# An antibody Fv against a Lachnospiraceae helix-turn-helix protein

The target is a helix-turn-helix protein from Lachnospiraceae, possibly a single domain of it: MQIEKYIADKITFLCEKRDISKYRLSQLSGISQSSLGRIMAQENLPSLITLEKICAALGVTLSQLFSGR

The starting Fv, with its heavy chain (HC) and light chain (LC) each numbered sequentially: VH: EVQLVESGGGLVQPGGSLRLSCAASGFPLPALSIHWVRQAPGKGLEWVASISGYDGHAYYADSVKGRFTISADTSKNTAYLQMNSLRAEDTAVYYCARLINGFGSSSPYNQDYWGQGTLVTVSS VL: DIQMTQSPSSLSASVGDRVTITCRASQSIGDDLAWYQQKPGKAPKLLIYSASTLQSGVPSRFSGSRSGTDFTLTISSLQPEDFATYYCQQYYSEPVTFGQGTKVEIK

Modelled complex:
């Protein structure tokens, strides 16, 4: 599985499990909705810094995000 | 399957109070964010309040802020809308709903859920 | 808050007609727009989300499109069961907001 797809799928799963909207993830993480949209469309590979912010907003670590890899 | 059922509507005088309930089945609260949306007779849909499933924070429309309180009781799988200082303009059918959340094109939860509504009439 | 300006407020049409309803957002919302159908005495029913994606079980005569901040719901061939009121709703930001509705009536 491509890393972009894996990241998008895991973020989507975590958001759905907690019922977090794209708007609220943007607010909690500080990542713009346009950047989140590109990451979720697999059009952009996020930096590790960006991914850490998303993980913190979702209450997981980078290790937990990649546990299925 | 998710189902939402509202109750608690009725006739109340201006300045009075009512508590609406939204009983949920097919998922545990707070796993879903719950919205209250109202519709005055012959009018359109107006968002009123929501409670986030992920952190329990509540949000309110300016027209109800300070008068209405949304909450959830996970032991009863029920969300509530406490309505105080009611006015004639609060007369409406009140729906509880789970709404689409911006991940819909890639989400297996691309399903909204609406109750059937409960009527609140505020009249002197 | 993001205002959703919906037009027309009502229209009359015959079975078989092509019907077009528009909704304009007061700012960019990307594709974060839903269309609902509501019949009297019933809760709204989701037709389209993400501007153009048909909800499961919704007939293919319904379609949605976006051009910038302008959104369109099209019914390609109106059926008797399609006489209802239609609402757009943005979910780009909180609070979510609805258009004022378009009533589709039998001519």
């Amino acid at each position: 599985m491509q890393i972009e797809k894996y990241i998008a799928d895991k973020i989507t799963f975590l958001c759905e499990k907690r019922d977090i909207s794209k708007y609220r993830l943007s607010q909690l993480s500080g990542i713009s909705q346009s950047s989140l949209g590109r990451i979720m469309a697999q059009e952009n590979l996020p930096s590790l810094i960006t991914l850490e912010k998303i993980c913190a907003a979702l209450g997981v670590t980078l290790s937990q995000l990649f546990s299925g890899r | 399957e998710v189902q939402l059922v509202e109750s608690g509507g009725g006739l109340v005088q201006p300045g009075g109070s009512l508590r609406l309930s939204c009983a949920a089945s097919g998922f545990p609260l707070p796993a879903l964010s719950i919205h209250w949306v109202r519709q005055a007779p012959g009018k359109g849909l107006e968002w009123v309040a929501s409670i986030s499933g992920y952190d329990g924070h509540a949000y309110y429309a300016d027209s109800v802020k300070g008068r209405f309180t949304i909450s959830a009781d996970t032991s009863k799988n029920t969300a509530y809308l406490q309505m105080n200082s009611l006015r004639a303009e609060d007369t409406a059918v009140y729906y509880c709903a789970r709404l689409i959340n911006g991940f819909g094109s890639s989400s297996p939860y691309n399903q909204d859920y609406w109750g059937q509504g409960t009527l609140v009439t505020v009249s002197s | 808050d993001i205002q959703m300006t919906q037009s027309p407020s009502s229209l009359s049409a015959s079975v078989g007609d092509r019907v077009t309803i528009t909704c304009r957002a007061s700012q960019s919302i990307g594709d974060d727009l839903a269309w609902y159908q509501q019949k009297p005495g019933k809760a709204p029913k989701l037709l389209i989300y993400s501007a153009s994606t048909l909800q499961s079980g919704v007939p293919s005569r319904f379609s949605g499109s976006r051009s910038g901040t302008d959104f369109t719901l099209t019914i390609s061939s109106l059926q008797p069961e399609d006489f209802a009121t239609y609402y757009c709703q943005q979910y780009y930001s909180e609070p979510v907001t609805f258009g004022q509705g378009t009533k589709v009536e039998i001519k």

All structures and outcomes here are computed predictions of the binding interface, not measurements.

## The heavy-chain loops around target E16 to I20

The first variant is HC P108->K, in CDR-H3, where the proline only grazes target E16. Predicted binding is essentially unchanged, and the starting design remains the incumbent. The lysine finds no lasting contact, so a positive charge here apparently gains nothing from the nearby glutamate.

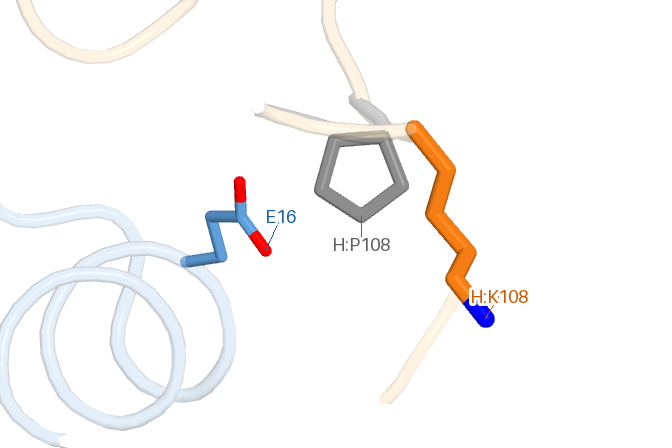
HC P108->K beside target E16, with the old side chain in gray, the new one in orange and target residues in blue. Dashes in these pictures mark polar contacts in a single prediction; the description keeps to bonds found in a majority of the models.

Two CDR-H2 mutations come together, HC G53->P and HC Y54->L. The glycine brushes target R18, while the tyrosine lies against target R18, I20 and L28. Predicted binding is sharply reduced, and the variant has no reliable placement on the target. Proline restricts the backbone and leucine offers less surface than an aromatic ring, so either could be responsible.

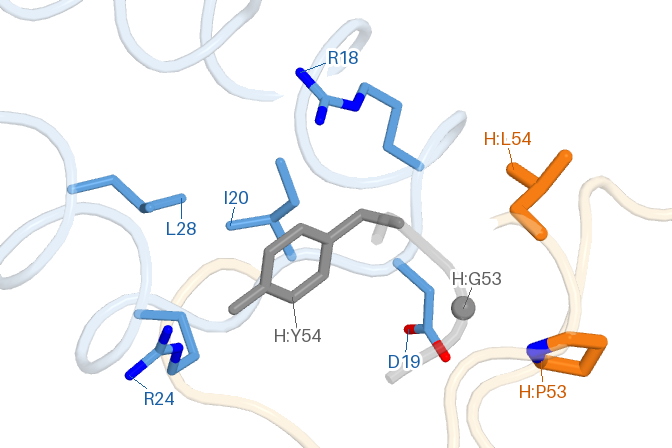
HC G53->P and Y54->L overlaid on the incumbent's pose, with target R18, D19, I20, R24 and L28.

HC R98->L replaces the CDR-H3 arginine that forms a salt bridge with target D19. This is expected to hurt badly, and the docking becomes uncertain. Leucine can neither balance the aspartate's charge nor hydrogen-bond to it, which suggests that the salt bridge anchors the complex.

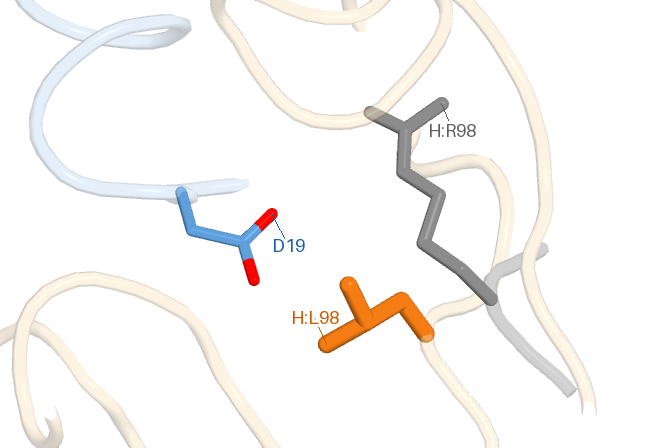
HC R98->L beside target D19.

In CDR-H1, HC L32->F enlarges a side chain that rests against target D19. Predicted binding is reduced, with no well-defined complex to inspect. A rigid ring may fit poorly where the leucine sits, close to the aspartate and its polar partners.

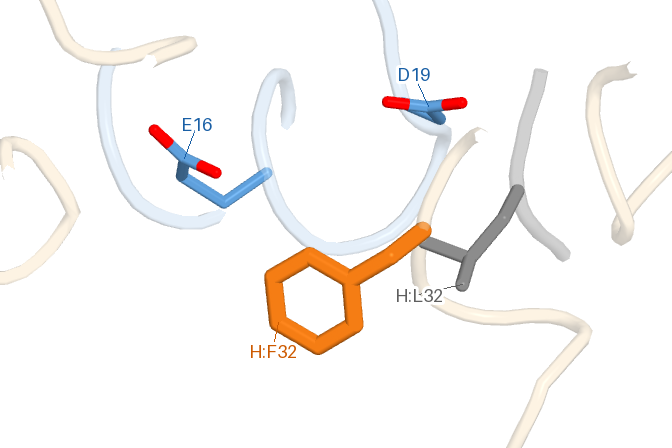
HC L32->F with target E16 and D19.

HC D55->G removes a CDR-H2 side chain that has no consistent contact with the target. The mutation is expected to hurt, and the binding geometry is left unresolved. Direct contacts do not explain this. Glycine may loosen the loop, or the negative charge may be useful near target R24.

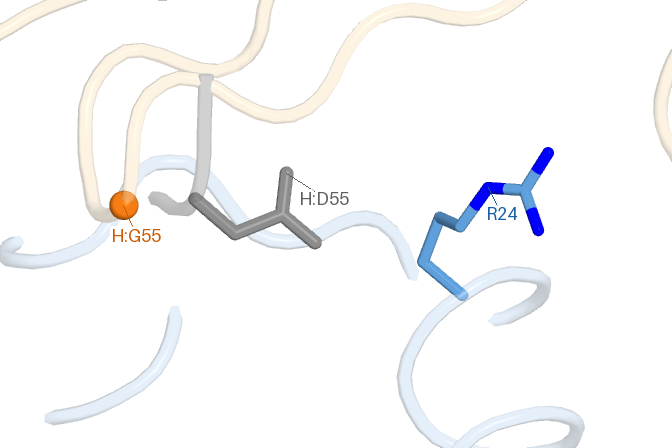
HC D55->G near target R24.

## CDR-H1, CDR-H2 and their neighbors

The next variant pairs HC S33->G with HC Y54->E. The serine holds target D19 through two hydrogen bonds, one from its own backbone and one to the aspartate's backbone. The tyrosine covers target R18, I20 and L28. Predicted binding is greatly reduced, and no dependable arrangement emerges. Losing the serine hydroxyl could weaken the hold on target D19, and glutamate is a poor match for a largely nonpolar patch, but the two effects cannot be separated.

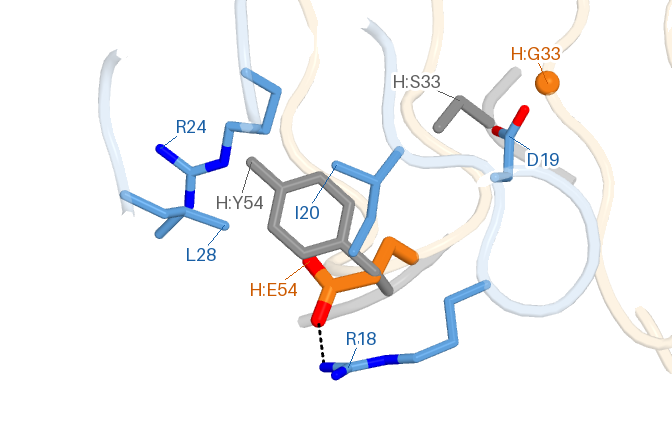
HC S33->G and Y54->E with target R18, D19, I20, R24 and L28.

HC L32->I is combined with HC G102->H in CDR-H3. The leucine leans on target D19, and the glycine just reaches target K22. Together the mutations are expected to hurt, and the Fv's position becomes unclear. Isoleucine branches closer to the backbone than leucine, and histidine adds bulk where there was no side chain. Either might disturb a close fit.

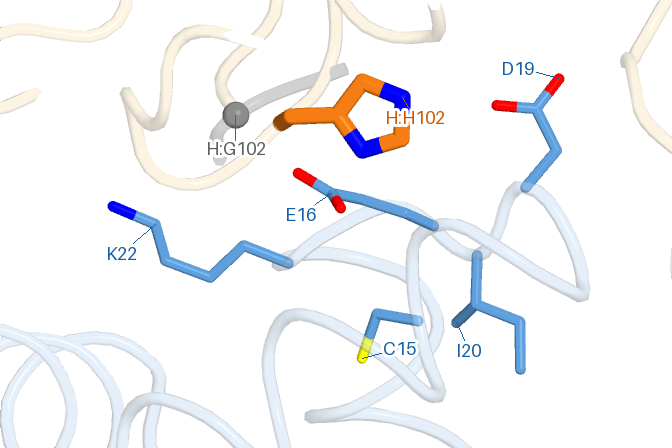
HC L32->I and G102->H overlaid on the incumbent's pose, shown at position 102 with target C15, E16, D19, I20 and K22.

HC Y54->R changes only the tyrosine that sits on target R18, I20 and L28. Predicted binding is much reduced, with no trustworthy pose. Arginine is long enough to reach the patch, but it probably cannot reproduce the ring's packing, and it brings a positive charge close to target R18.

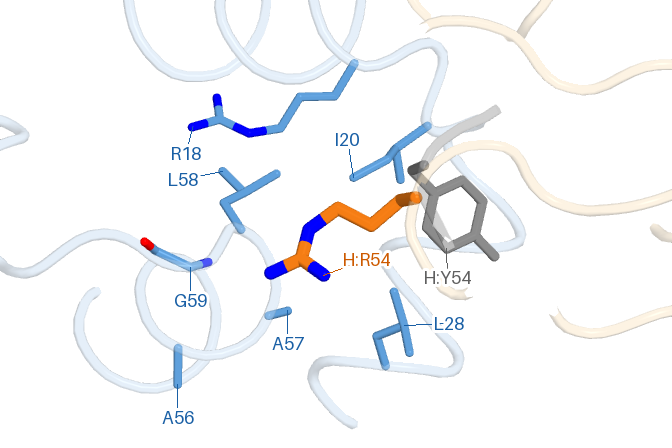
HC Y54->R with target R18, I20, L28, A56, A57, L58 and G59.

HC Y54->Q puts a neutral, polar side chain in place of the same ring, over the same three target residues. This is expected to hurt heavily, and the variant does not settle on the target. Since glutamine is uncharged, repulsion alone cannot account for the results here. The common thread across leucine, glutamate, arginine and glutamine seems to be loss of the tyrosine's broad aromatic face, although only the last two are tested alone.

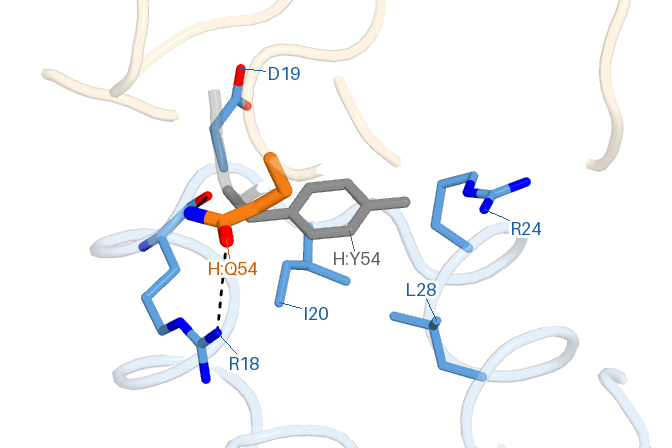
HC Y54->Q with target R18, D19, I20, R24 and L28.

## Both chains, from target K17 to Q33

HC G53->D comes with LC Y92->F in CDR-L3. The glycine lightly touches target R18, and the tyrosine packs against target Q33 while hydrogen-bonding to it through the backbone. Predicted binding is reduced by a wide margin, and the new contacts cannot be read reliably. Phenylalanine retains both ring and backbone, which makes HC position 53 the likelier cause: it may have little room for a side chain. Neither mutation is isolated, however.

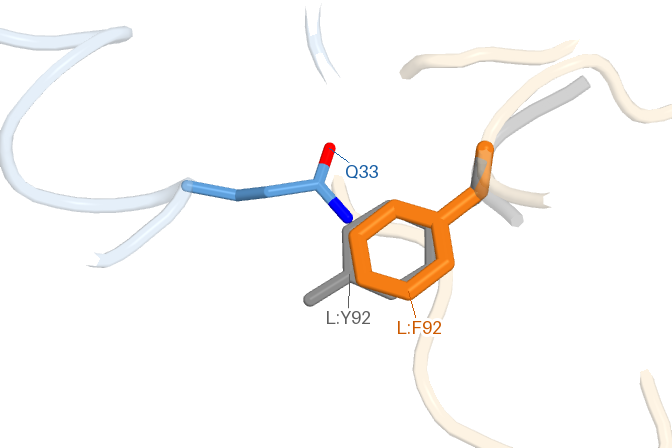
The variant with HC G53->D and LC Y92->F, shown at LC position 92 beside target Q33.

HC N101->D alters a CDR-H3 residue that hydrogen-bonds to target D19, rests on target S21 and forms a backbone-to-backbone hydrogen bond with target K22. Despite the similar shape, predicted binding is severely reduced and the pose is uncertain. The likely reason is that an amide able to donate hydrogen bonds becomes a carboxylate that cannot, right beside the negative target D19.

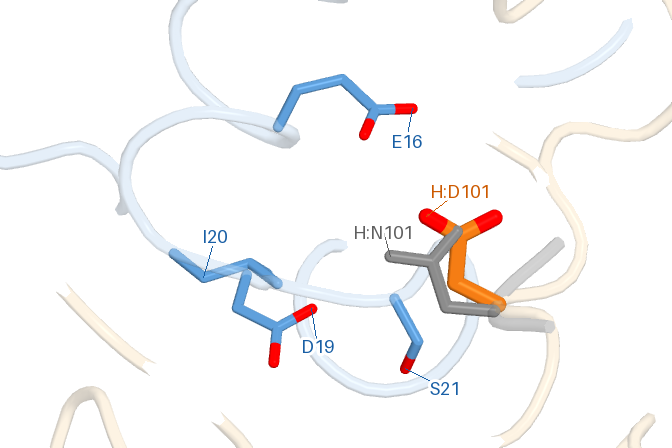
HC N101->D with target E16, D19, I20 and S21.

HC A31->S in CDR-H1 is paired with LC S93->E in CDR-L3. The alanine skims target K17, R18 and D19, and the serine lies against target Y23. Predicted binding is improved, and this variant becomes the incumbent. Both new residues keep their predecessors' contacts, so these offer no clear explanation. A hydroxyl may suit the polar surroundings of HC position 31, or the added negative charge may complement the basic stretch around target Y23.

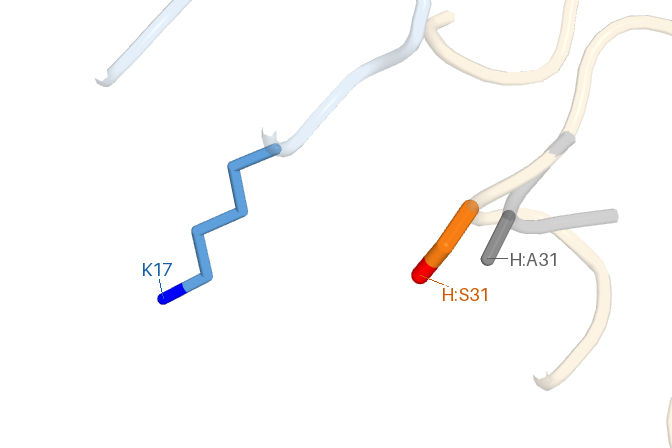
The variant with HC A31->S and LC S93->E, shown at HC position 31 beside target K17.

On this incumbent, HC N101->W is combined with LC Y92->D. The asparagine now mainly rests on target S21, while the tyrosine still has its packing and backbone hydrogen bond with target Q33. The pair is expected to hurt greatly, and no convincing complex forms. Tryptophan may be too large for a site that seems to favor a small neutral amide, and aspartate gives up the ring beside target Q33. Their separate costs are unknown.

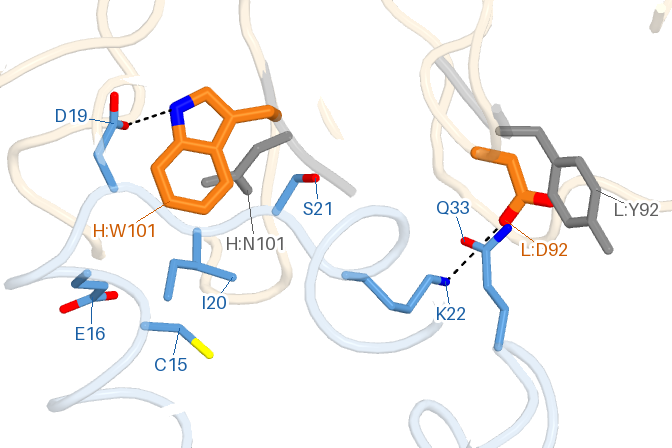
HC N101->W and LC Y92->D with target C15, E16, D19, I20, S21, K22 and Q33.

LC E94->P replaces a CDR-L3 glutamate that, in the incumbent, packs against target Y23 and forms a salt bridge with target R24. Predicted binding is strongly reduced, and the Fv has no clear placement. Proline cannot maintain the salt bridge, on which this version of the interface may depend.

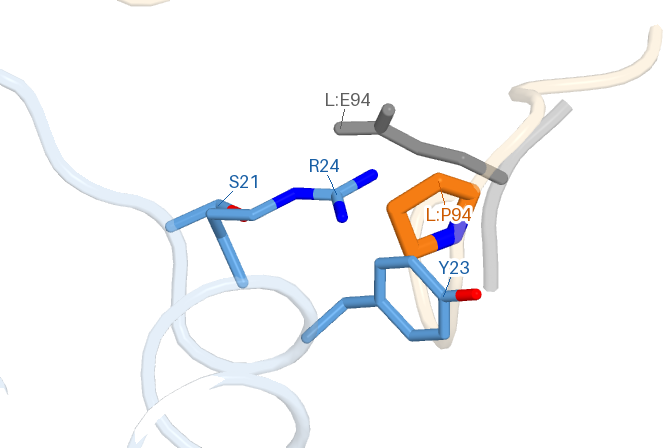
LC E94->P overlaid on the incumbent's pose, with target S21, Y23 and R24.

## The tip of CDR-H3 and the light-chain loops

HC F103->M changes the CDR-H3 residue nestled among target C15, S21, K22 and M40. The mutation is expected to help, and it is carried forward. Methionine touches the same four residues, although HC S107 loses its hydrogen bond to target E16. A flexible hydrophobic side chain probably follows the shape of this pocket better than a rigid ring.

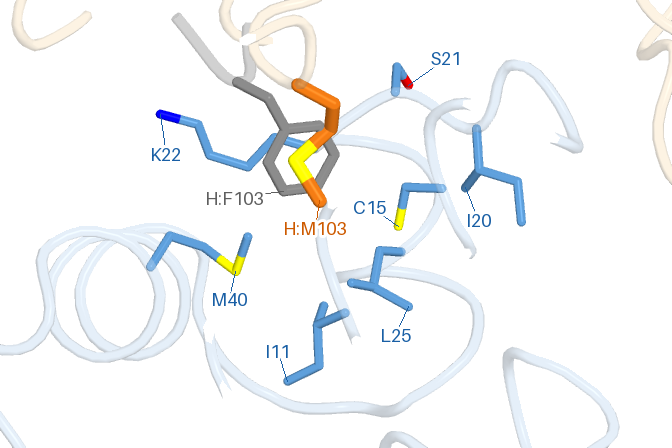
HC F103->M with target I11, C15, I20, S21, K22, L25 and M40.

HC S105->K in CDR-H3 arrives with LC G30->D in CDR-L1. The serine hydrogen-bonds to target E16 through both backbone and side chain, while the glycine has no stable contact. Predicted binding is improved, making this the new incumbent. The lysine keeps the backbone bond to target E16, lies along target T12 and hydrogen-bonds to the backbone of target M40. The aspartate only brushes target K22 and S34. The lysine's longer reach is a plausible source of the gain, but it is not tested alone.

Contacts also shift elsewhere. HC L29 now packs on target K17, and HC Y54 gains hydrogen bonds to the backbone of target A57 and L58. HC N101 loses a hydrogen bond to target D19, and LC E94 loses both its packing and its salt bridge with target R24.

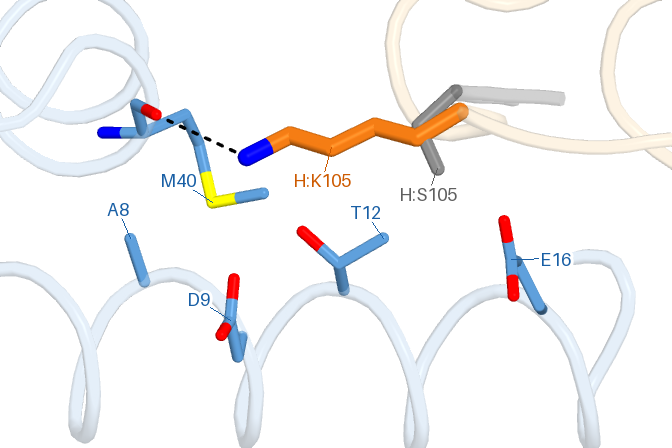
The variant with HC S105->K and LC G30->D, shown at HC position 105 with target A8, D9, T12, E16 and M40.

LC E94->P is tried on this incumbent, where the glutamate only packs against target Y23. Predicted binding is about unchanged, so the glutamate stays. Proline preserves the packing. HC Y59 trades its hydrogen bond with target R24 for one with target Q27, HC N101 and S106 gain bonds to target D19 and E16 respectively, and HC L29 leaves target K17. The mutation that was so costly earlier is probably tolerated because there is no longer a salt bridge here to lose.

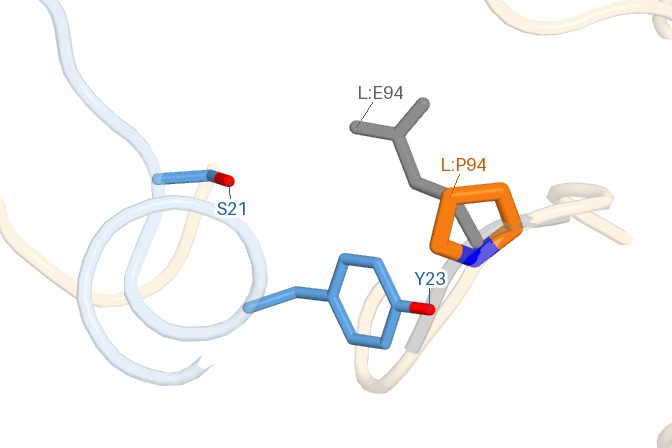
LC E94->P with target S21 and Y23.

## The assembled interface

The best design carries HC A31->S, F103->M and S105->K, together with LC G30->D and S93->E. Its predicted binding is greatly improved over the start, and its interface is modelled with confidence.

Its sequence is: VH: EVQLVESGGGLVQPGGSLRLSCAASGFPLPSLSIHWVRQAPGKGLEWVASISGYDGHAYYADSVKGRFTISADTSKNTAYLQMNSLRAEDTAVYYCARLINGMGKSSPYNQDYWGQGTLVTVSS VL: DIQMTQSPSSLSASVGDRVTITCRASQSIDDDLAWYQQKPGKAPKLLIYSASTLQSGVPSRFSGSRSGTDFTLTISSLQPEDFATYYCQQYYEEPVTFGQGTKVEIK

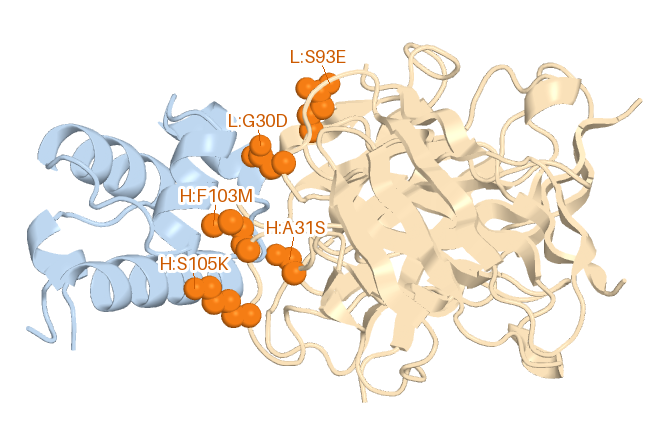
The final complex, with the target in pale blue, the binder in pale orange and side chains that differ from the start as orange spheres.

## What the predictions favor against this target

The predictions favor a binder centered on the target loop from D19 to S21. Target D19 calls for a positive partner, HC R98, and for hydrogen bonds from HC S33. A small neutral amide at HC 101 suits the adjoining stretch, bonding to the backbone of target I20 and K22.

Two packing sites flank this loop. The patch at target R18, I20, L28 and L58 favors tyrosine at HC 54, which packs there and also bonds to the target backbone. The pocket at target C15, S21, K22 and M40 prefers methionine to phenylalanine at HC 103, the only gain traced to a single mutation. Nearby, lysine at HC 105 reaches target T12 and M40, though its benefit is seen only alongside LC D30.

Acidic residues meet the target's basic side chains: LC D32 pairs with target K22, and HC D55 with target R24, which also hydrogen-bonds to HC H57 and Y59. LC Y92 covers target Q33, while LC E93 and E94 lie against target Y23.

The predictions argue against removing the charge at HC 98, placing an acid at HC 101, or replacing HC Y54, L32 or D55 with the residues tried. Paired mutations also suggest caution with the glycines at HC 53 and 102. HC 108 tolerates lysine, whereas LC 94 appears to accept proline only when its salt bridge with target R24 is already gone.